Side-chain substitutions in a nanobody against a DUF6922 domain-containing protein

The surface that the nanobody covers on its target, a DUF6922 domain-containing protein from Marinilabiliaceae, is formed by helices and neighbouring loops and mixes hydrophobic with charged side chains. All structures and outcomes described here are predicted by computation, and none is measured.

Target sequence: MNTEAAKIRPNVSRRAFWDIDYNTIDWENNSQYLIIKVIERGKLQDLFELIKYYGKEKIKKELIGAQKLPQRTFDFARTYFAVNKEDFQCSISRL

Starting nanobody: QVQLQESGGGLVQAGGSLRLSCAASGRSISDFNVGWFRQAPGKEREFVAAITALGGSTKYVDSVKGRFTISRDNSKNTVYLEMNSLKPEDTAVYYCGANDYVVYDPDDPNDYDYWGQGTQVTVSS

Predicted complex (target, then binder):
Amino acid sequence: MNTEAAKIRPNVSRRAFWDIDYNTIDWENNSQYLIIKVIERGKLQDLFELIKYYGKEKIKKELIGAQKLPQRTFDFARTYFAVNKEDFQCSISRL
Amino acid sequence: QVQLQESGGGLVQAGGSLRLSCAASGRSISDFNVGWFRQAPGKEREFVAAITALGGSTKYVDSVKGRFTISRDNSKNTVYLEMNSLKPEDTAVYYCGANDYVVYDPDDPNDYDYWGQGTQVTVSS
Repeated sequence: MNTEAAKIRPNVSRRAFWDIDYNTIDWENNSQYLIIKVIERGKLQDLFELIKYYGKEKIKKELIGAQKLPQRTFDFARTYFAVNKEDFQCSISRL
Repeated sequence: QVQLQESGGGLVQAGGSLRLSCAASGRSISDFNVGWFRQAPGKEREFVAAITALGGSTKYVDSVKGRFTISRDNSKNTVYLEMNSLKPEDTAVYYCGANDYVVYDPDDPNDYDYWGQGTQVTVSS
């Protein structure tokens, strides 16, 4: 039924996903993990494809709501979304 | 692939101004983070300024803050370095570099994959 229709997946390169089976990625149920992977290891074109797929607002929410972020991802998100350090869950939770 | 070409260098008196251009061909400059570096004879390539592809965030080395401005004009496929209040110590060959990473170290030349040929800037007293 609904599982018979192919869902559109983002046109994201394999570059960020060297350590997992790319063809089995569940883009709907792992968005936070996948967004962080693309930011850390992907190219700008891959991020553009994620913005088309998730929307910029969902990417923002996933990043500020993360319990833990790599430092460069944290810095990128703060600058790109123009948010304060205090808006991030990882800052509030005292990492 | 992207090809980068710097232009706008030359001889200028101290206190003067120049605008450098980093023109891209083959691909859109909008896909790239761009940095300006400079190299004087016998010295290492030094970071000058960078601008991100996403959001247009900028970074400058302390010695040029307030004097240099990096900017991006995607419609002209070009990144600029406006250099004001030039000093003799600004004399160098200026290179533009580019990468297409989401996160990178803007002041590390090893994080840039594409380079122009350079343009000479000479500031006389």

Residues are numbered sequentially along each chain, not by an antibody scheme. At the start, the binder's Leu54 in CDR2 rests against target Leu44, Phe48, Phe76 and Tyr80. In CDR3, Val102 and Val103 cover an adjoining patch around target Ile39 and Phe76, while Asp100 and Asp105 form salt bridges with target Lys43 and Arg72, respectively. Each round makes substitutions in the incumbent, the best design so far, and is ranked against it.

Round 1 makes Y104F in CDR3, which ranks better and becomes the incumbent. The substitution removes a hydroxyl and keeps the aromatic ring. Both side chains only graze the target's Arg72, so the contacts do not explain the gain.

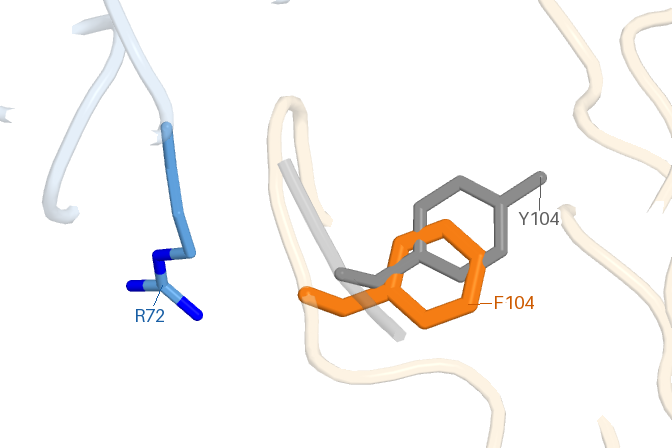
Y104F beside target Arg72, with the old side chain in gray, the new one in orange and the target's residues in blue. Here and below, any dashes link polar atoms that lie close in one sampled model; some don't hold up in repeat predictions, and the text doesn't count them.

In round 2, D100W ranks far worse. The binder's Asp100 lies against target Lys43 and shares a backbone hydrogen bond with target Leu44, whereas the tryptophan variant cannot be placed on the target with confidence. A bulky, uncharged ring probably fits poorly where the two backbones meet.

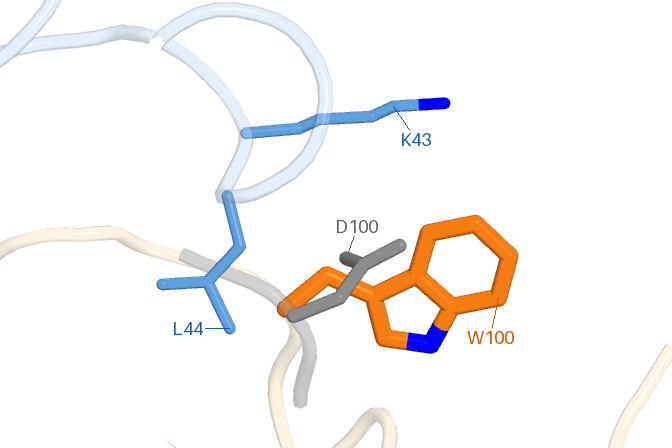
D100W with target Lys43 and Leu44.

Round 3 combines N33E/Y101F/D105T and also ranks far worse, yielding no reliable model of the complex. In the incumbent, Asn33 in CDR1 brushes target Leu44, Tyr101 hydrogen-bonds to target Arg15 and lies against it and Lys43, and Asp105 pairs with target Arg72. The substitutions remove the tyrosine hydroxyl and one negative charge while adding a charge near a leucine. Any of these could contribute.

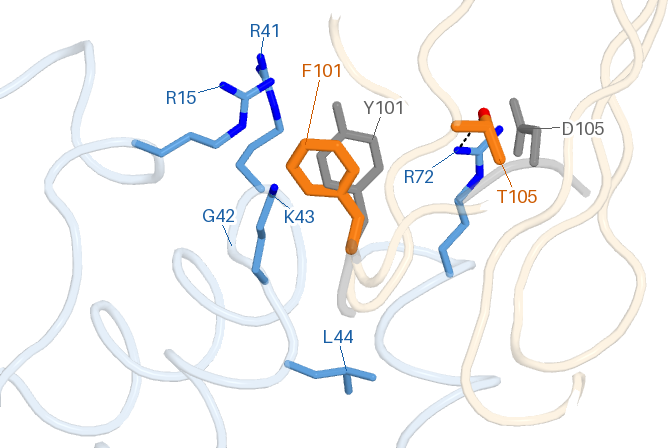
Y101F and D105T with target Arg15, Arg41, Gly42, Lys43, Leu44 and Arg72.

G55L/V102I ranks better in round 4, and both substitutions are carried forward. Gly55 in CDR2 has no consistent partner, but leucine reaches the target's Thr79 and Tyr80. The binder's Ile102 keeps valine's backbone hydrogen bond to target Gly42 and its contacts with Ile39, Lys43, Leu47 and Phe76, gaining packing against Val38 and Gly42 while losing Leu44. The salt bridge to target Arg72 also passes from the binder's Asp105 to Asp111. Wider hydrophobic coverage is a plausible reason for the gain, though neither substitution can be credited alone.

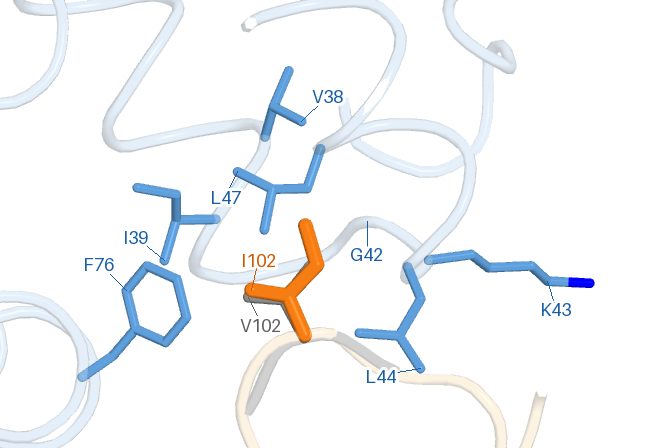
V102I with target Val38, Ile39, Gly42, Lys43, Leu44, Leu47 and Phe76.

Round 5 tries L54Y, and the design ranks far worse. Tyrosine keeps leucine's contacts with target Leu44 and Phe48 but loses Phe76 and Tyr80. Elsewhere, the binder's Ile102 regains Leu44 and Asp105 again pairs with target Arg72, without offsetting the loss. The long, flat ring appears to fit this hydrophobic site less well than a branched aliphatic side chain.

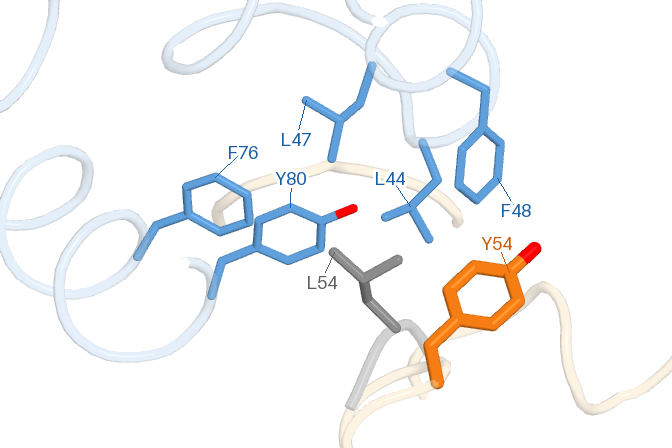
L54Y with target Leu44, Leu47, Phe48, Phe76 and Tyr80.

With D100Q/F104N/D105Y, round 6 ranks far worse. The binder's Gln100 retains the packing against target Lys43 and the backbone bond to Leu44, but is neutral and forms no salt bridge. Asn104 remains marginal to target Arg72, and Tyr105 settles against that arginine. The lost charge pair and the lost ring at 104 are both possible causes.

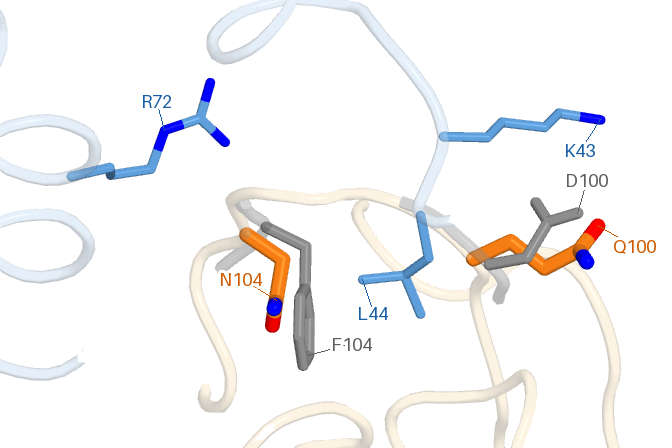
D100Q and F104N with target Lys43, Leu44 and Arg72.

Round 7, D100Q/Y101G, ranks worse. The salt bridge to target Lys43 is again absent, and glycine gives up Tyr101's hydrogen bond and packing with target Arg15. The binder's Ile102 also loses its hold on target Gly42, including the backbone bond, which suggests that the loop sits differently. A new salt bridge from the binder's Asp113 to Arg15 does not make up the difference.

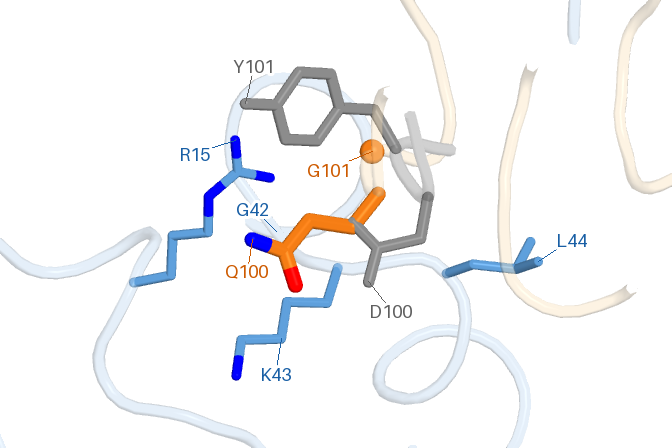
D100Q and Y101G with target Arg15, Gly42, Lys43 and Leu44.

D31R/D100S/Y101K likewise ranks worse in round 8. Arg31 in CDR1 gains a hydrogen bond to target Gln45, but Ser100 keeps only the backbone bond to target Leu44, and Lys101 no longer engages target Arg15. The backbone bond from the binder's Ile102 to Gly42 disappears too. All three substitutions make the binder more positive, which is probably unhelpful near the target's Arg15 and Lys43.

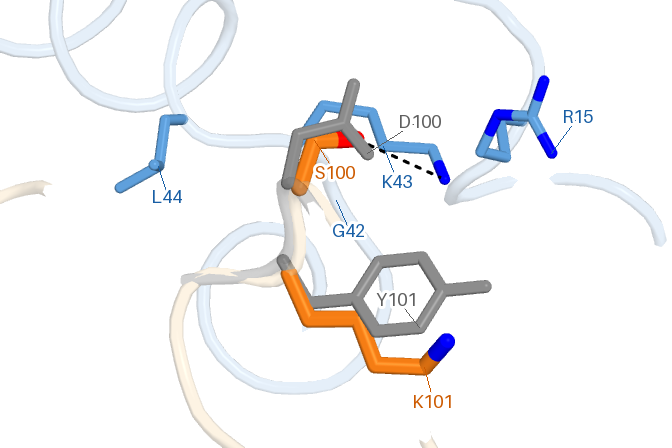
D100S and Y101K with target Arg15, Gly42, Lys43 and Leu44.

In round 9, I102Y ranks far worse. The binder's Ile102 nestles among target Val38, Ile39, Gly42, Lys43, Leu47 and Phe76, and with tyrosine there the prediction finds no dependable binding arrangement. The pocket is likely too confined for a large ring with a polar tip.

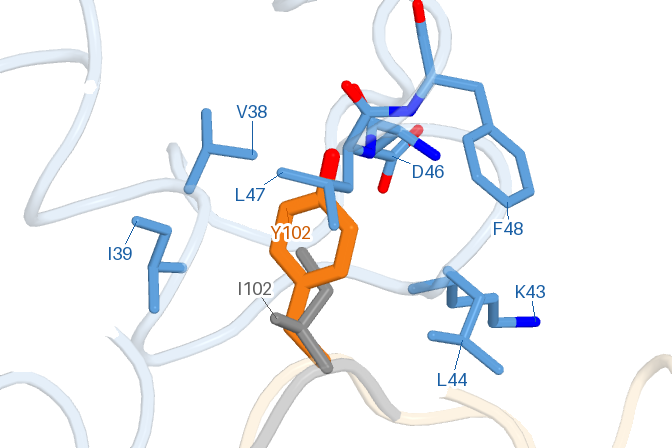
I102Y laid onto the earlier design's pose, with target Val38, Ile39, Lys43, Leu44, Asp46, Leu47 and Phe48.

Round 10 pairs Y101G/F104W and ranks far worse. As in round 7, the glycine variant lacks the tyrosine's grip on target Arg15 and the contacts between the binder's Ile102 and target Gly42. The binder's Asp100 gains a salt bridge to Arg15, while Trp104 stays at the fringe of target Arg72. The repeated pattern suggests that Tyr101 helps position its neighbour, although the tryptophan may share the blame.

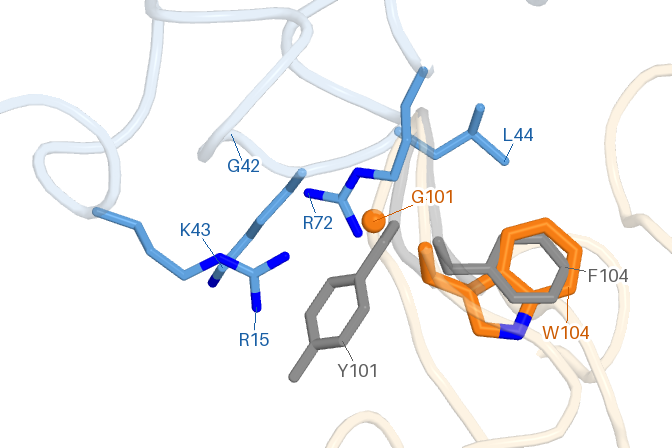
Y101G and F104W with target Arg15, Gly42, Lys43, Leu44 and Arg72.

L54P/F104W/D105N ranks far worse in round 11. Proline surrenders Leu54's contacts with target Phe48, Phe76 and Tyr80 and only skims Leu44. The binder's Trp104 and Asn105 add no firm contact, and its Val103 comes away from target Glu40. Emptying the hydrophobic site under CDR2 is the most evident cost, but is not tested separately.

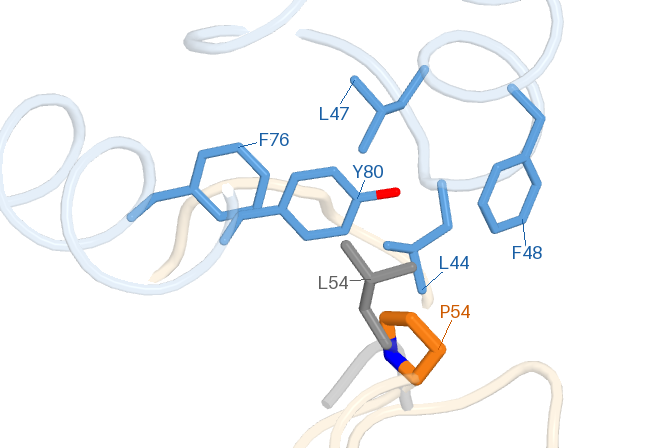
L54P with target Leu44, Leu47, Phe48, Phe76 and Tyr80.

In round 12, N33A ranks worse. The binder's Asn33 has only a slight contact with target Leu44, and alanine has no lasting one. So small a change hardly explains the result. Asparagine may instead help support the binder's own loops.

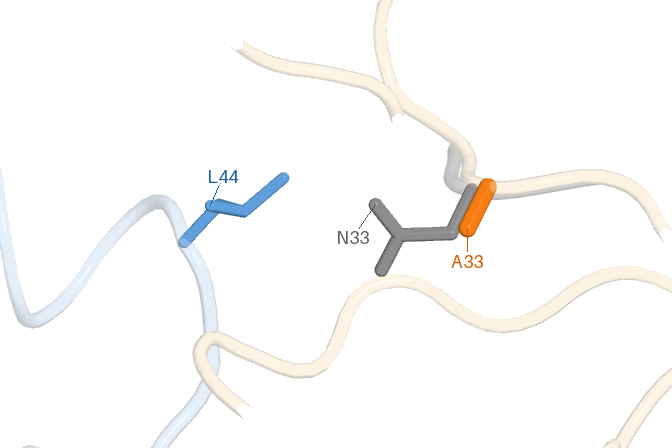
N33A with target Leu44.

Round 13 makes V103N/D105W, which ranks worse. The binder's Val103 lies against target Ile39, Glu40, Arg72 and Phe76. Asparagine keeps only the packing with Arg72 and adds a hydrogen bond to the backbone of Ile39, while Trp105 also leans on Arg72. The new polar bond may not repay the lost hydrophobic contact.

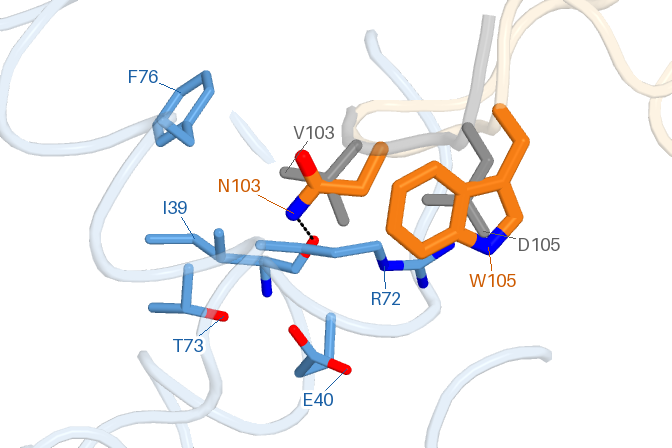
V103N and D105W with target Ile39, Glu40, Arg72, Thr73 and Phe76.

D105E ranks about the same in round 14, and the incumbent stays. The longer glutamate lies against target Arg72, which aspartate only brushes, but forms no salt bridge. Closer contact from this position brings no evident benefit.

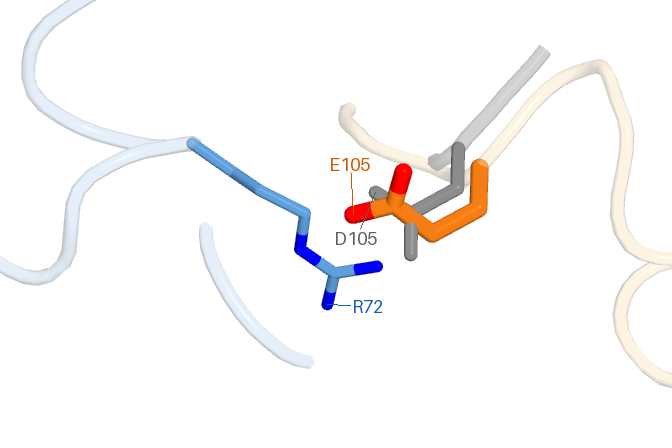
D105E with target Arg72.

Round 15, V103S/D105W, also ranks level with the incumbent and is not adopted. The binder's Ser103 makes the same listed contacts as Asn103, bonding to the backbone of target Ile39 and lying against Arg72. Trp105 now reaches target Gln71 as well as Arg72. Since this design differs from round 13 only at 103, serine appears better tolerated than asparagine in this pairing, perhaps because it is smaller.

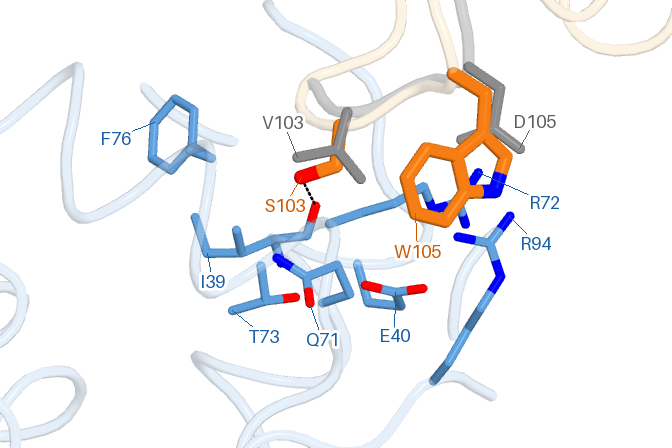
V103S and D105W with target Ile39, Glu40, Gln71, Arg72, Thr73, Phe76 and Arg94.

In round 16, S57T/D105S/D111E ranks better, and all three substitutions enter the incumbent. Thr57 in CDR2 loses serine's faint contact with target Thr79, Ser105 remains peripheral to target Arg72, and Glu111 preserves the salt bridge to that arginine. The binder's Ile102 regains target Leu44, but it also does so in several poorer variants. Glutamate's longer reach may suit the charge pair, though the contacts leave the gain largely unexplained.

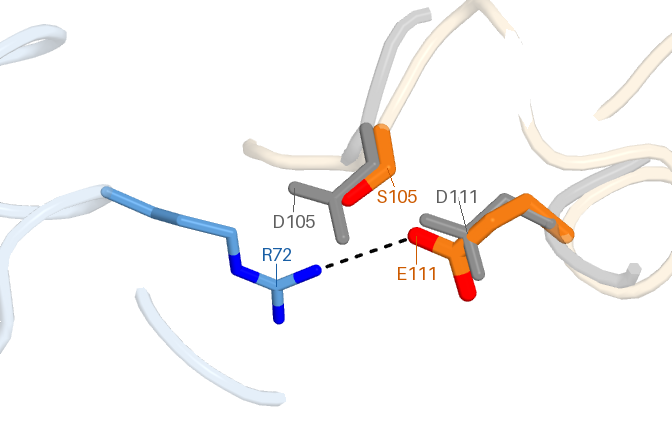
D111E and D105S with target Arg72.

Round 17 tests D31L/L54I/V103G and ranks far worse. The binder's Leu31 merely grazes target Leu44 and Phe48. Ile54 exchanges target Phe76 for Leu44, and the binder's Leu55 picks up Phe76. Gly103 reduces valine's contacts with target Ile39, Glu40 and Arg72 to traces and loses Phe76. An unfilled space and a looser CDR3 are plausible costs, but the altered CDR2 packing may also matter.

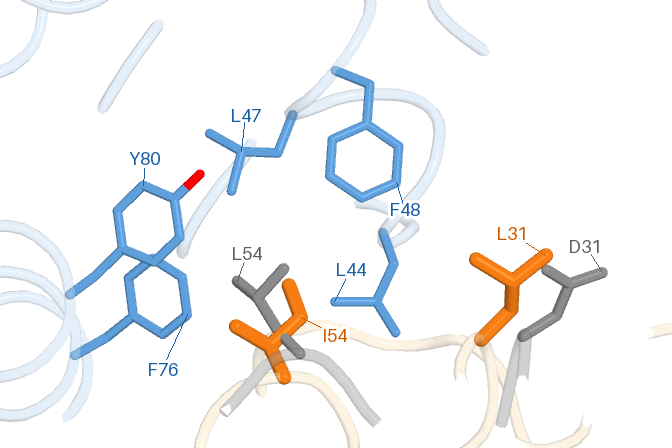
L54I and D31L with target Leu44, Leu47, Phe48, Phe76 and Tyr80.

F104I/E111L ranks far worse in round 18. The binder's Leu111 cannot keep glutamate's salt bridge to target Arg72 and makes no persistent contact, while Ile104 is as peripheral as phenylalanine. The broken charge pair is the visible loss, although removing the ring could also disturb CDR3.

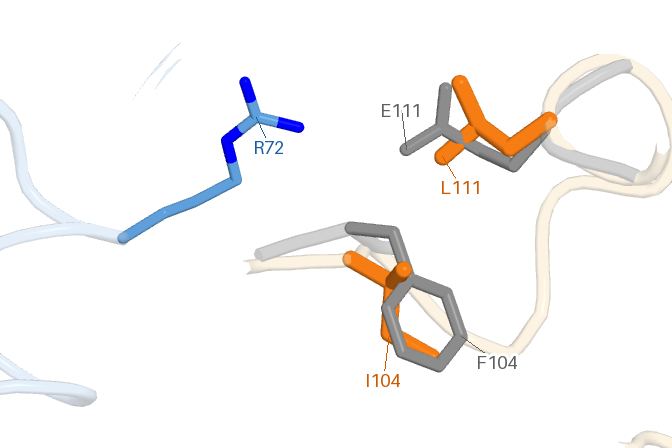
F104I and E111L with target Arg72.

In round 19, D31G/Y101D/I102L ranks far worse. The binder's Gly31, like the aspartate it replaces, is marginal to target Leu44. Asp101 trades tyrosine's hydrogen bond and packing for a salt bridge with target Arg15, which the binder's Asp100 also joins. Leu102 keeps the backbone bond to target Gly42 but no longer packs against Val38, Gly42 or Lys43. The added charge pairs apparently do not compensate for the poorer fit.

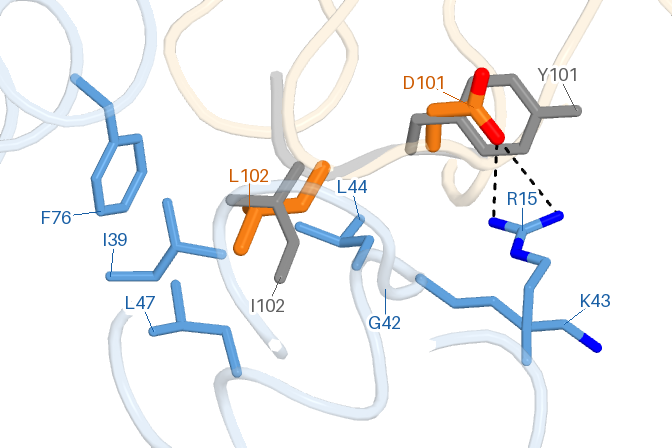
I102L and Y101D with target Arg15, Ile39, Gly42, Lys43, Leu44, Leu47 and Phe76.

The best design overall is that of round 16, carrying G55L/S57T/V102I/Y104F/D105S/D111E. It ranks far better than the starting nanobody, and its interface is predicted with confidence.

Final nanobody: QVQLQESGGGLVQAGGSLRLSCAASGRSISDFNVGWFRQAPGKEREFVAAITALLGTTKYVDSVKGRFTISRDNSKNTVYLEMNSLKPEDTAVYYCGANDYIVFSPDDPNEYDYWGQGTQVTVSS

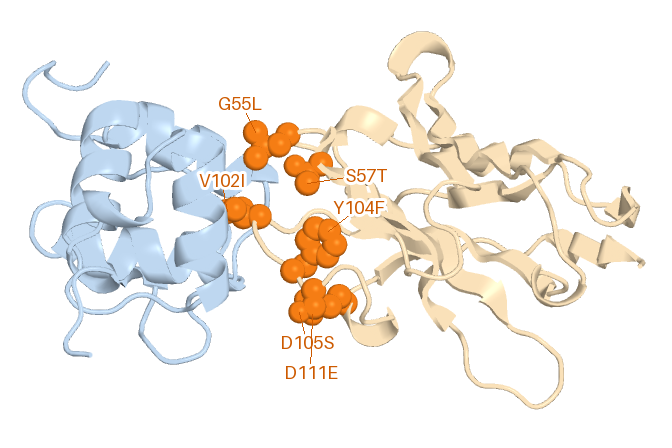
The whole final complex, with the target in pale blue, the binder in pale orange and the side chains that differ from the start as orange spheres.

Against this target, the predictions favor branched aliphatic side chains over the hydrophobic centre. The binder's Ile102 fills the pocket lined by target Val38, Ile39, Leu44, Leu47 and Phe76 and bonds to the backbone of Gly42. Its Leu54 and Leu55 together cover target Phe48, Phe76, Thr79 and Tyr80. Valine suits binder position 103, although serine does about as well when paired with Trp105.

Around that centre, the predictions favor partners for the target's basic residues: Asp100 beside Lys43, Tyr101 both packing and hydrogen-bonding with Arg15, and an acidic residue at 111 paired with Arg72. The binder's Phe104 and Asn33 are preferred despite little direct contact, while position 105 appears more permissive. The substitutions to avoid are tyrosine at 54 or 102 and tryptophan at 100, along with combinations that strip the side chain from 101 or 103, or the negative charge from 100 or 111.